# Designing an antibody Fv against a DUF2693 domain-containing protein

The target is a DUF2693 domain-containing protein from Cytophagales.

Target sequence: MNKLTNQDRSQVFSTAWSVLPDCTNFAEALRKAWASYKLRKAMNEGIVAFVYRKKDGSFRPAAGTLQLDLLHTDYTPKSEREPQLSVLTYFDAQRMDWRSCKVANLLLAA

Starting Fv, with heavy (HC) and light (LC) chains each numbered sequentially: VH: EVKLVESGPELKKPGETVKISCKASGFTFTDYYMNWVKQAPGKGLKWMGWIEAIRGKPTYADDFKGRFAFSLETSASTAYLQINNLKNEDTATYFCARQDNPFTYLDYWGQGTTLTVSS VL: DIVMTQAPATLSVTPGDRVSLSCRASQSVGALLYWYQQKSHESPRLLLKYAKKPESGIPSRFSGSGSGSDFTLTINSVEPEDVGMYYCQNSRSTPLTFGGGTKLEIK

Co-folded model of the target and the binder:
């Protein structure tokens, strides 16, 4: 993570409010929001490891990136709509396709 | 400048114990996984496992569960490989190598520690 | 475990030759495949990331192709300094596994 702007901080708080209904309290929502912000920043620089809980309750370790030139591919995001702050969209280097997960379902690092 | 400097060569007898060090510099040690890789004389590279620098949690390949232990001294940015009850087949060069996360490459390698185990 | 199979075991070439080294995975690894060079008496050196992307400082004669389970390292014009062992390595899952290596030597 390099430099934080006031816009970045505002987006993190907006994300926390957006994911709050899926969290036990605002502190958890804020931790998940910061985790998603850090993941997006790191994914612009490489392939990042993270884990999230799937709908069926199982955990999925993922290798995600937003920097497609690392893979020498012309794939564009499948974003048909504006990105949702409560959803983390990434290119999956294991599956070689776009995937997404809910920010509330991220497993936080210790 | 990123560097990994391993301890010097070891000459041991069967049944003894060795502890190899890998001192890191030039990067935030706790952001990385430290890997250990074995290369027996004239043979290829064999992944032994890694240790997460932030949690100190080791993961071992099946062949290295038992006599092998990974540990850290985080304040000294140093990873350790300990091999107990040494056997002749432990004769090899042991490399430490840095890894950003479980899905990435080994970008920086130590110079290797040569271990000779003989009667 | 994902088994990485490299071929040929030894490749004897003349400087200037274009050569290709094969690496096959027993199951798909996506783009999580890395190439290393190890010269005699040295530690391994990262050559290619994500099957295709050269590490900083790697000569342009080295290139990679493939994804999934079939990968190729190509050296467009071999130089005498390229002599050594070449390994592919998977990071799709643990255990991380290396291929058996290809020895590149000059005739």
């Amino acid at each position: 993570m390099n430099k934080l702007t006031n816009q970045d901080r505002s987006q993190v708080f907006s994300t926390a409010w957006s994911v709050l209904p899926d969290c036990t309290n605002f502190a958890e929502a804020l931790r998940k929001a910061w985790a998603s912000y850090k993941l997006r920043k790191a994914m612009n620089e490489g392939i990042v490891a993270f884990v999230y809980r799937k709908k069926d309750g199982s955990f999925r370790p993922a290798a995600g990136t937003l920097q497609l030139d690392l893979l020498h591919t012309d794939y564009t995001p499948k974003s048909e709509r504006e990105p949702q702050l409560s959803v983390l969209t990434y290119f999956d280097a294991q599956r070689m396709d776009w995937r997404s997960c809910k920010v509330a379902n991220l497993l936080l690092a210790a | 400048e990123v560097k990994l400097v391993e301890s010097g060569p070891e000459l041991k007898k069967p049944g003894e114990t060795v502890k190899i060090s890998c001192k890191a510099s030039g990067f935030t040690f706790t952001d990385y996984y430290m890997n250990w890789v074995k290369q027996a004389p004239g043979k290829g590279l064999k992944w032994m496992g890694w240790i997460e620098a932030i949690r100190g949690k080791p993961t071992y390949a099946d062949d290295f569960k038992g006599r092998f232990a990974f540990s850290l001294e985080t304040s000294a940015s140093t990873a350790y490989l300990q091999i107990n009850n040494l056997k002749n087949e432990d004769t090899a060069t042991y490399f430490c190598a840095r890894q950003d996360n479980p899905f990435t490459y080994l970008d920086y390698w130590g110079q290797g520690t040569t271990l000779t185990v003989s009667s | 475990d994902i088994v990485m199979t490299q071929a040929p075991a030894t490749l004897s070439v003349t400087p200037g030759d274009r050569v290709s080294l094969s690496c096959r995975a027993s199951q798909s690894v996506g783009a999580l495949l890395y190439w290393y060079q190890q010269k005699s008496h040295e530690s391994p050196r990262l050559l290619l990331k994500y099957a295709k992307k050269p590490e900083s400082g790697i000569p342009s004669r080295f290139s990679g192709s493939g994804s999934g389970s079939d990968f190729t390292l190509t050296i467009n014009s071999v130089e005498p300094e390229d002599v050594g062992m070449y390994y592919c390595q998977n990071s799709r899952s643990t255990p991380l596994t290396f291929g058996g290596g290809t020895k590149l030597e000059i005739k």

Nothing here is measured: every structure and every effect on binding is a model's prediction.

## The light-chain loops

Trial 1 makes the replacement LC R92S in CDR-L3. The starting design has no reliable placement on the target, so R92 has no contacts to report. Bottom line on R92S: improved predicted binding. The Fv now settles into position, and the backbone of LC S92 hydrogen-bonds to target Q94. Because the bond comes from the main chain, the benefit may lie in removing a long, charged side chain that hindered the approach. This variant becomes the running best.

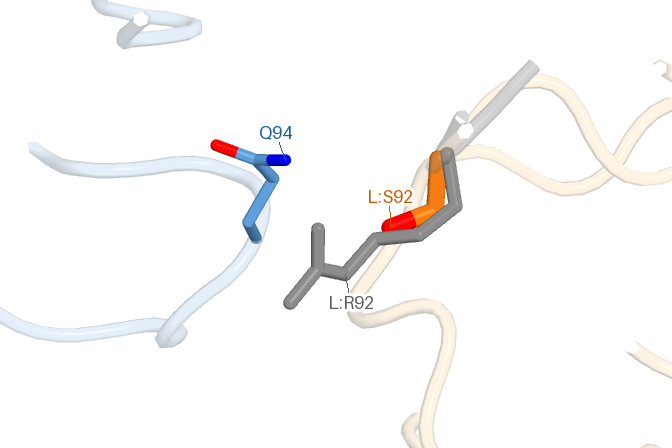
LC R92S beside target Q94, with the old side chain gray, the new one orange and target residues blue. In every panel, a dashed line is a polar contact in that particular model; the discussion ignores those that don't recur across predictions.

Trial 2 tests LC A31Y in CDR-L1, where the alanine touches target M96 and shares a backbone-to-backbone hydrogen bond with target A93. In this model, A31Y appears to leave the binder better at binding the target. The tyrosine keeps that bond and lies against target L71, F91, A93 and M96, while LC S92 gains a hydrogen bond to target Q94. The ring probably covers a hydrophobic patch that a methyl group can hardly reach. A31Y is carried forward.

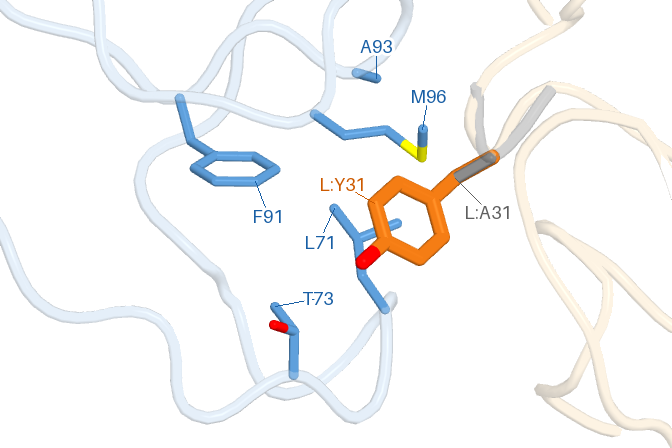
LC A31Y with target L71, T73, F91, A93 and M96.

Trial 3 tries LC Y50W in CDR-L2, where the tyrosine rests against target I47, L70 and L71. Incorporating Y50W is not expected to alter affinity. The tryptophan keeps I47 and trades the leucines for target A63. Its neighbors adjust too: HC N101 moves its hydrogen bond from the backbone of target I47 to that of F50, and HC F103 loses target A49 and A63, while HC P102 and LC Y31 each find new packing. Gains and losses seem to cancel, and Y50 stays.

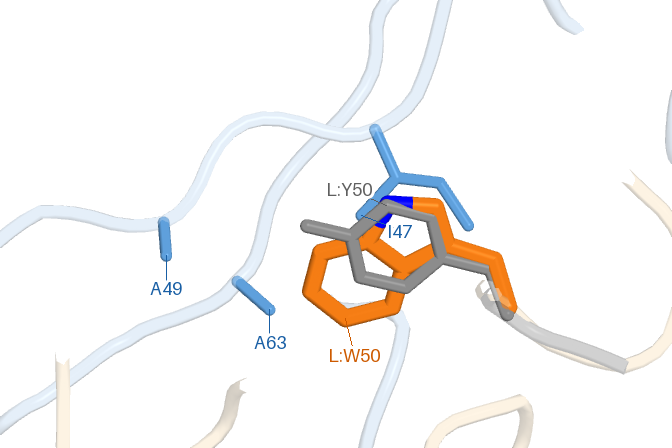
LC Y50W with target I47, A49 and A63, the old binder overlaid on the new pose.

Trial 4 introduces LC S93E at a CDR-L3 position that makes no lasting contact with the target. Against the running best, the S93E variant ties on predicted affinity. The glutamate finds no steady partner either, so its charge presumably matters little here. The serine is kept.

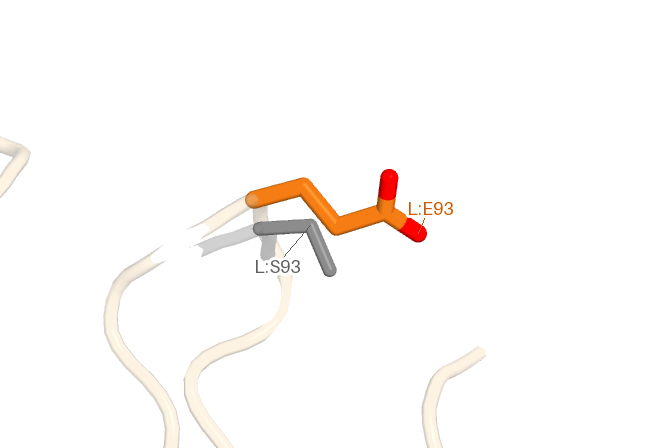
LC S93E, with no target residue close enough to draw.

Trial 5 is LC Y31T, replacing the tyrosine that meets target L71, F91, A93 and M96 and bonds to the A93 backbone. Bottom line on Y31T: much poorer predicted binding. The Fv can no longer be placed with confidence. A short, branched, polar side chain is probably a poor substitute for a ring on this hydrophobic surface. Y31 remains.

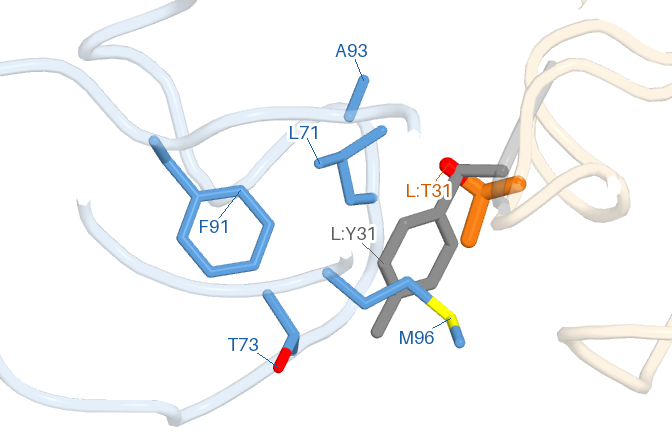
LC Y31T overlaid on the earlier design's pose, with target L71, T73, F91, A93 and M96.

Trial 6 makes LC K53S in CDR-L2, where the lysine leans on target L70. In this model, K53S appears to leave the binder no better or worse at binding the target. The serine hydrogen-bonds to target H72 and to the backbone of L70. New hydrogen bonds need not pay off, since polar groups give up water to form them, and here they may only offset the lost packing. The running best keeps K53.

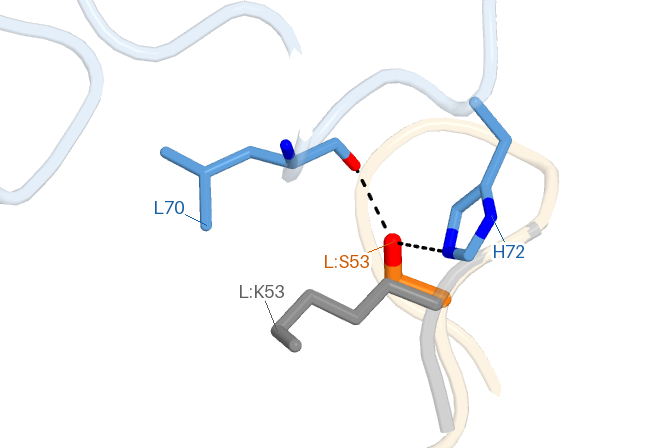
LC K53S with target L70 and H72.

Trial 7 tests LC Y50F, removing the hydroxyl from the ring that touches target I47, L70 and L71. Incorporating Y50F is predicted to reduce affinity. The phenylalanine holds only I47. Tryptophan also lost the two leucines but gained target A63 amid other adjustments, so the likely problem here is contact lost with nothing in return. The replacement is dropped.

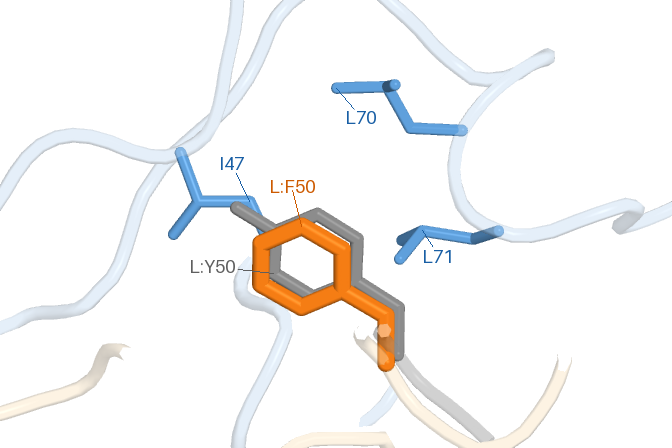
LC Y50F with target I47, L70 and L71.

Trial 8 tries LC Y31S, again at the ring that covers target L71, F91, A93 and M96. Against the running best, the Y31S variant loses heavily on predicted affinity, and Y31 is kept. No dependable binding geometry emerges. Serine is unbranched, so threonine's branching cannot be the whole story. Alanine did support a pose, which suggests that a small polar group suits this patch even less than a small nonpolar one.

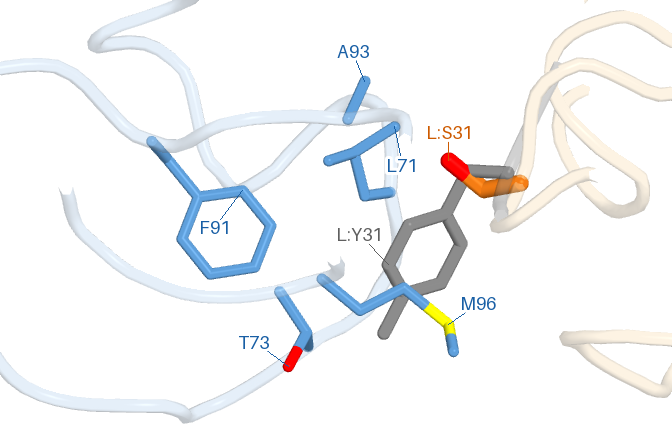
LC Y31S overlaid on the earlier design's pose, with target L71, T73, F91, A93 and M96.

Trial 9 moves one residue along CDR-L1 to LC G30F. The glycine only grazes target A93, Q94 and M96. Bottom line on G30F: far poorer predicted binding. The model finds no convincing way to seat the Fv. There may be no room for a ring so near the target, or the loop may need a backbone shape that glycine adopts most easily. G30 stays.

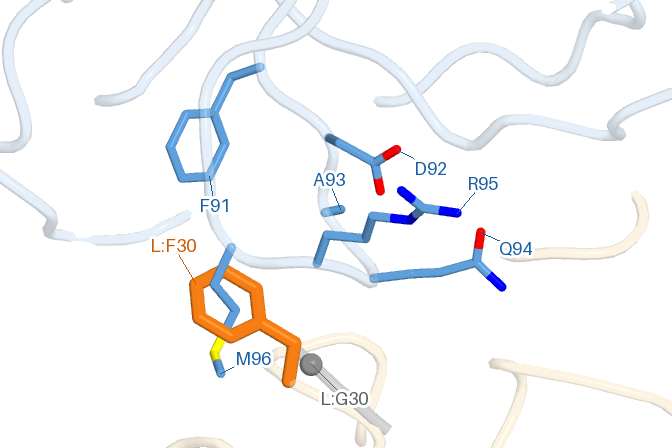
LC G30F overlaid on the earlier design's pose, with target F91, D92, A93, Q94, R95 and M96.

## CDR-H3 and the target's strands

Trial 10 makes HC N101Y. The asparagine sits against target A49 and hydrogen-bonds to the backbone of target I47. In this model, N101Y appears to leave the binder much worse at binding the target. The placement of the Fv becomes uncertain. A compact amide pairs well with exposed backbone, and tyrosine is probably too long and bulky to take over that job. N101 is retained.

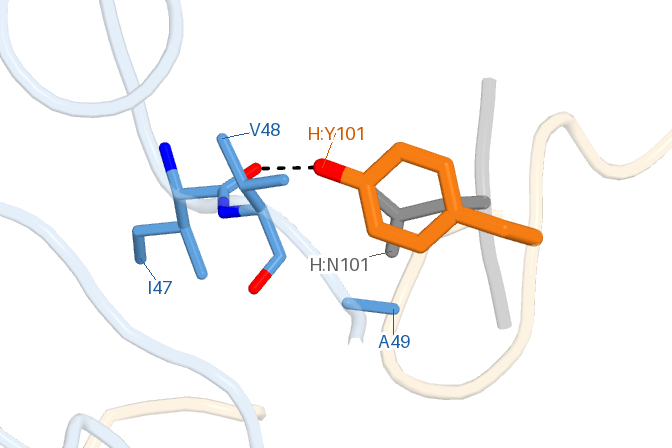
HC N101Y with target I47, V48 and A49.

Trial 11 tests HC F103Y, at a ring lying over target A49, P61, A62, A63 and Q94. Incorporating F103Y is predicted to leave affinity about where it is. The tyrosine keeps all these contacts except P61, and its hydroxyl forms no hydrogen bond to the target. It seems to do much the same work as phenylalanine, and the running best is unchanged.

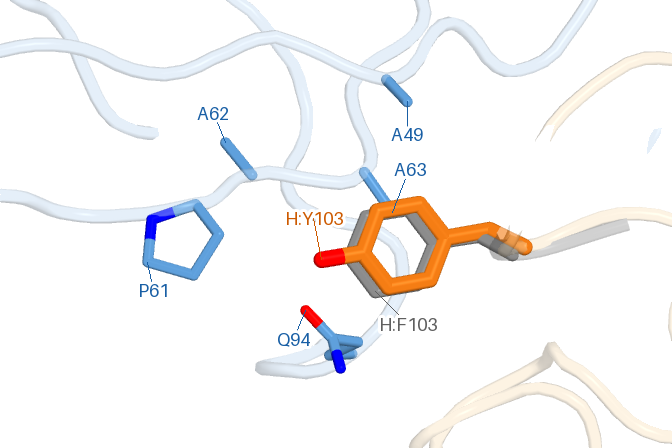
HC F103Y with target A49, P61, A62, A63 and Q94.

Trial 12 tries HC F103L, replacing the same ring over target A49, P61, A62, A63 and Q94. Against the running best, the F103L variant wins on predicted affinity. The leucine touches only P61, A62 and Q94, and the Fv shifts on the target. HC N101 now bonds to the backbone of target F50 instead of I47, HC P102 meets target P61, and LC Y31 exchanges target L71 and F91 for I47.

A smaller, branched hydrophobic side chain may let the loop sit more snugly on the strands. Similar movements of N101 and P102 accompanied LC Y50W without a net gain, so those contacts alone do not explain the result. F103L joins the running best.

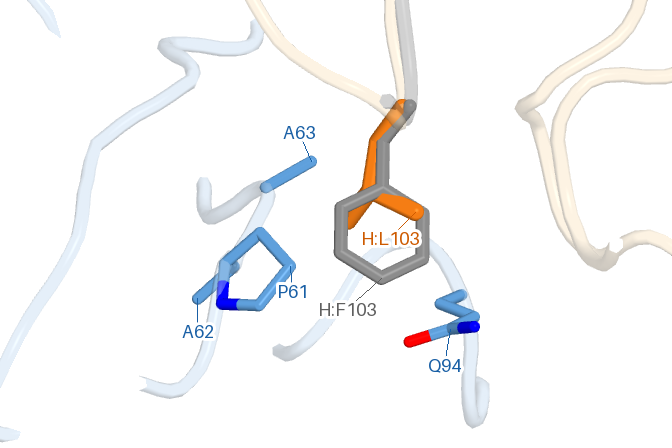
HC F103L with target P61, A62, A63 and Q94, the old binder overlaid on the new pose.

## Across the heavy- and light-chain contacts

Trial 13 revisits LC Y50W in this new setting, where the tyrosine touches only target I47. Bottom line on Y50W: predicted binding essentially unaffected. The tryptophan again adds target A63, but LC Y31 loses a hydrogen bond that it makes to the backbone of target L70 in the running best. One change plausibly offsets the other, and Y50 stays.

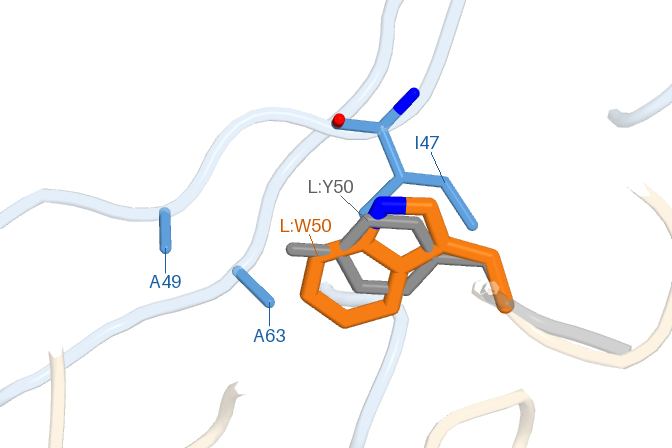
LC Y50W with target I47, A49 and A63.

Trial 14 makes HC L103H, replacing the leucine that contacts target P61, A62 and Q94. In this model, L103H appears to leave the binder far worse at binding the target. The histidine touches target A49 and A63 instead, and the Fv slides toward its earlier arrangement. HC N101 returns to the target I47 backbone and loses A49, HC P102 leaves target P61, and LC Y31 regains target L71 and F91. Phenylalanine and tyrosine are both tolerated here, so the likelier fault is a polar imidazole on a largely nonpolar surface. L103 is kept.

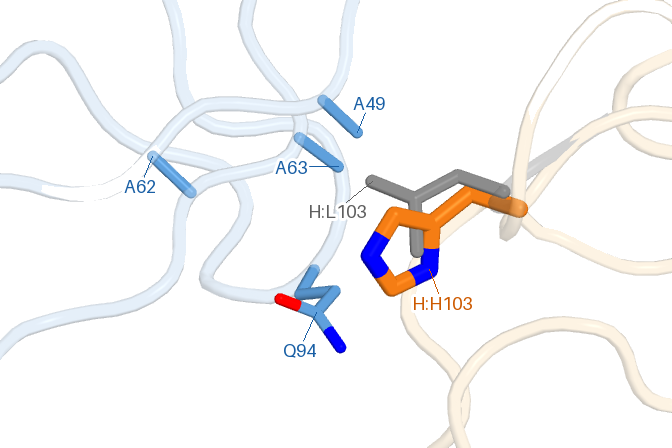
HC L103H with target A49, A62, A63 and Q94, the old binder overlaid on the new pose.

Trial 15 tests LC G30L, at the glycine that lightly brushes target A93, Q94 and M96. Incorporating G30L is expected to reduce affinity sharply. As with phenylalanine, no trustworthy pose remains. Both results fit either a tight space or a need for glycine's flexibility, and they cannot separate the two. The glycine stays.

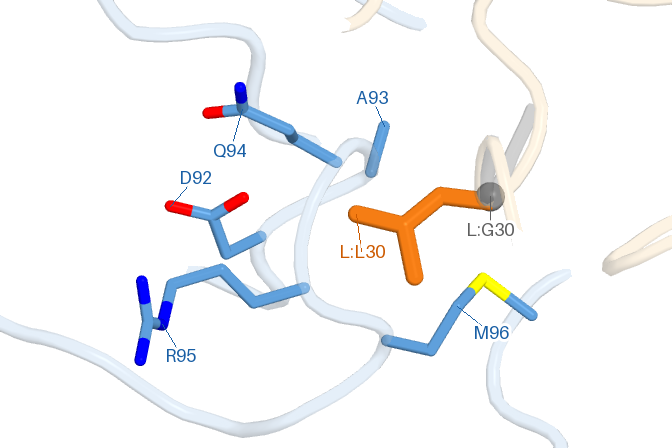
LC G30L overlaid on the earlier design's pose, with target D92, A93, Q94, R95 and M96.

Trial 16 tries LC Y31G. The tyrosine now nestles among target I47, L70, A93 and M96, hydrogen-bonds to H72 and the L70 backbone, and keeps its main-chain bond with A93. Against the running best, the Y31G variant loses by a wide margin on predicted affinity. The Fv has no well-defined position. Glycine gives up every side-chain contact and may also loosen the loop that presents the main-chain bond. Y31 is retained.

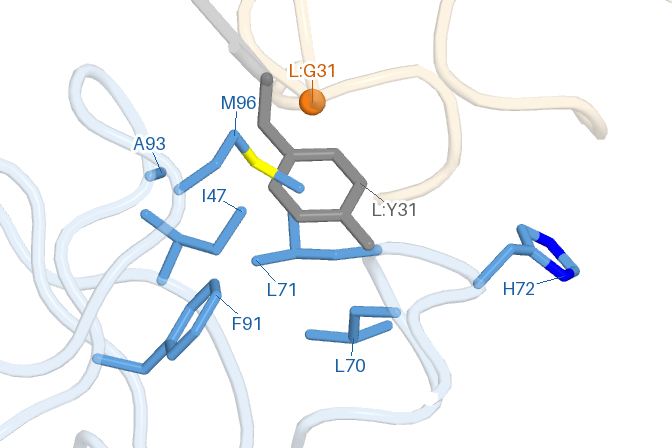
LC Y31G with target I47, L70, L71, H72, F91, A93 and M96.

Trial 17 makes HC N101I, where the asparagine touches target A49 and bonds to the backbone of target F50. Bottom line on N101I: much poorer predicted binding. The model cannot settle on a placement. Isoleucine is near asparagine in size but has no side-chain hydrogen-bonding group, so together with the tyrosine result it suggests that this site needs a side chain both compact and polar. N101 stays.

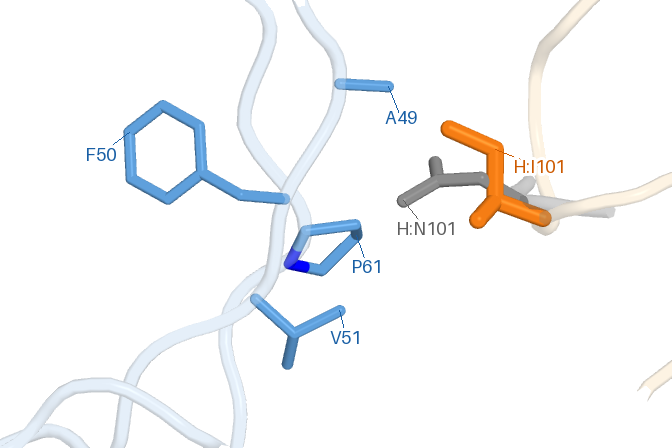
HC N101I overlaid on the earlier design's pose, with target A49, F50, V51 and P61.

## What this target wants from a binder

The best design overall carries LC R92S/A31Y and HC F103L. It is predicted to bind far better than the starting Fv, with a confidently modelled interface.

Final sequence: VH: EVKLVESGPELKKPGETVKISCKASGFTFTDYYMNWVKQAPGKGLKWMGWIEAIRGKPTYADDFKGRFAFSLETSASTAYLQINNLKNEDTATYFCARQDNPLTYLDYWGQGTTLTVSS VL: DIVMTQAPATLSVTPGDRVSLSCRASQSVGYLLYWYQQKSHESPRLLLKYAKKPESGIPSRFSGSGSGSDFTLTINSVEPEDVGMYYCQNSSSTPLTFGGGTKLEIK

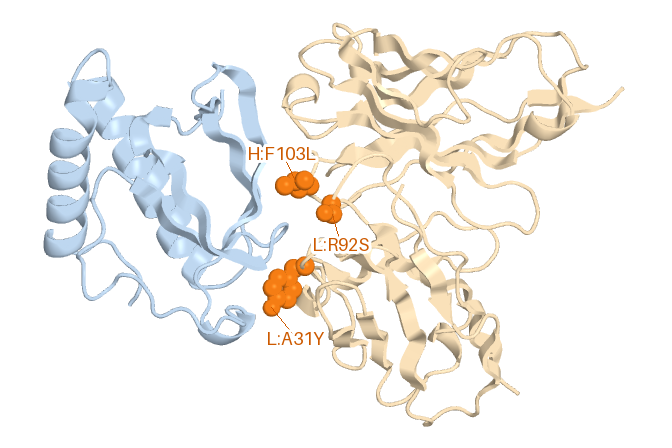
The whole final complex, with the target pale blue, the binder pale orange and the side chains that differ from the start as orange spheres.

On the light chain, the predictions favor tyrosine at LC 31, whose ring covers hydrophobic surface around target I47, L70 and M96 while it hydrogen-bonds to L70, H72 and A93. They favor glycine next door at LC 30, and serine over arginine at LC 92, whose backbone meets target Q94. LC L32, never varied, also rests on target A93 and Q94. At LC 50, beside target I47, tyrosine and tryptophan do about equally well. Serine at LC 53 and glutamate at LC 93 make little predicted difference.

On the heavy chain, the predictions favor a compact amide at HC 101 to bond with the target's backbone, and leucine over an aromatic ring at HC 103, against target P61, A62 and Q94. Between them HC P102, also never varied, contacts target P61.

The predictions argue against bulk at LC 30, glycine or small polar residues at LC 31, phenylalanine at LC 50, tyrosine or isoleucine at HC 101, and histidine at HC 103.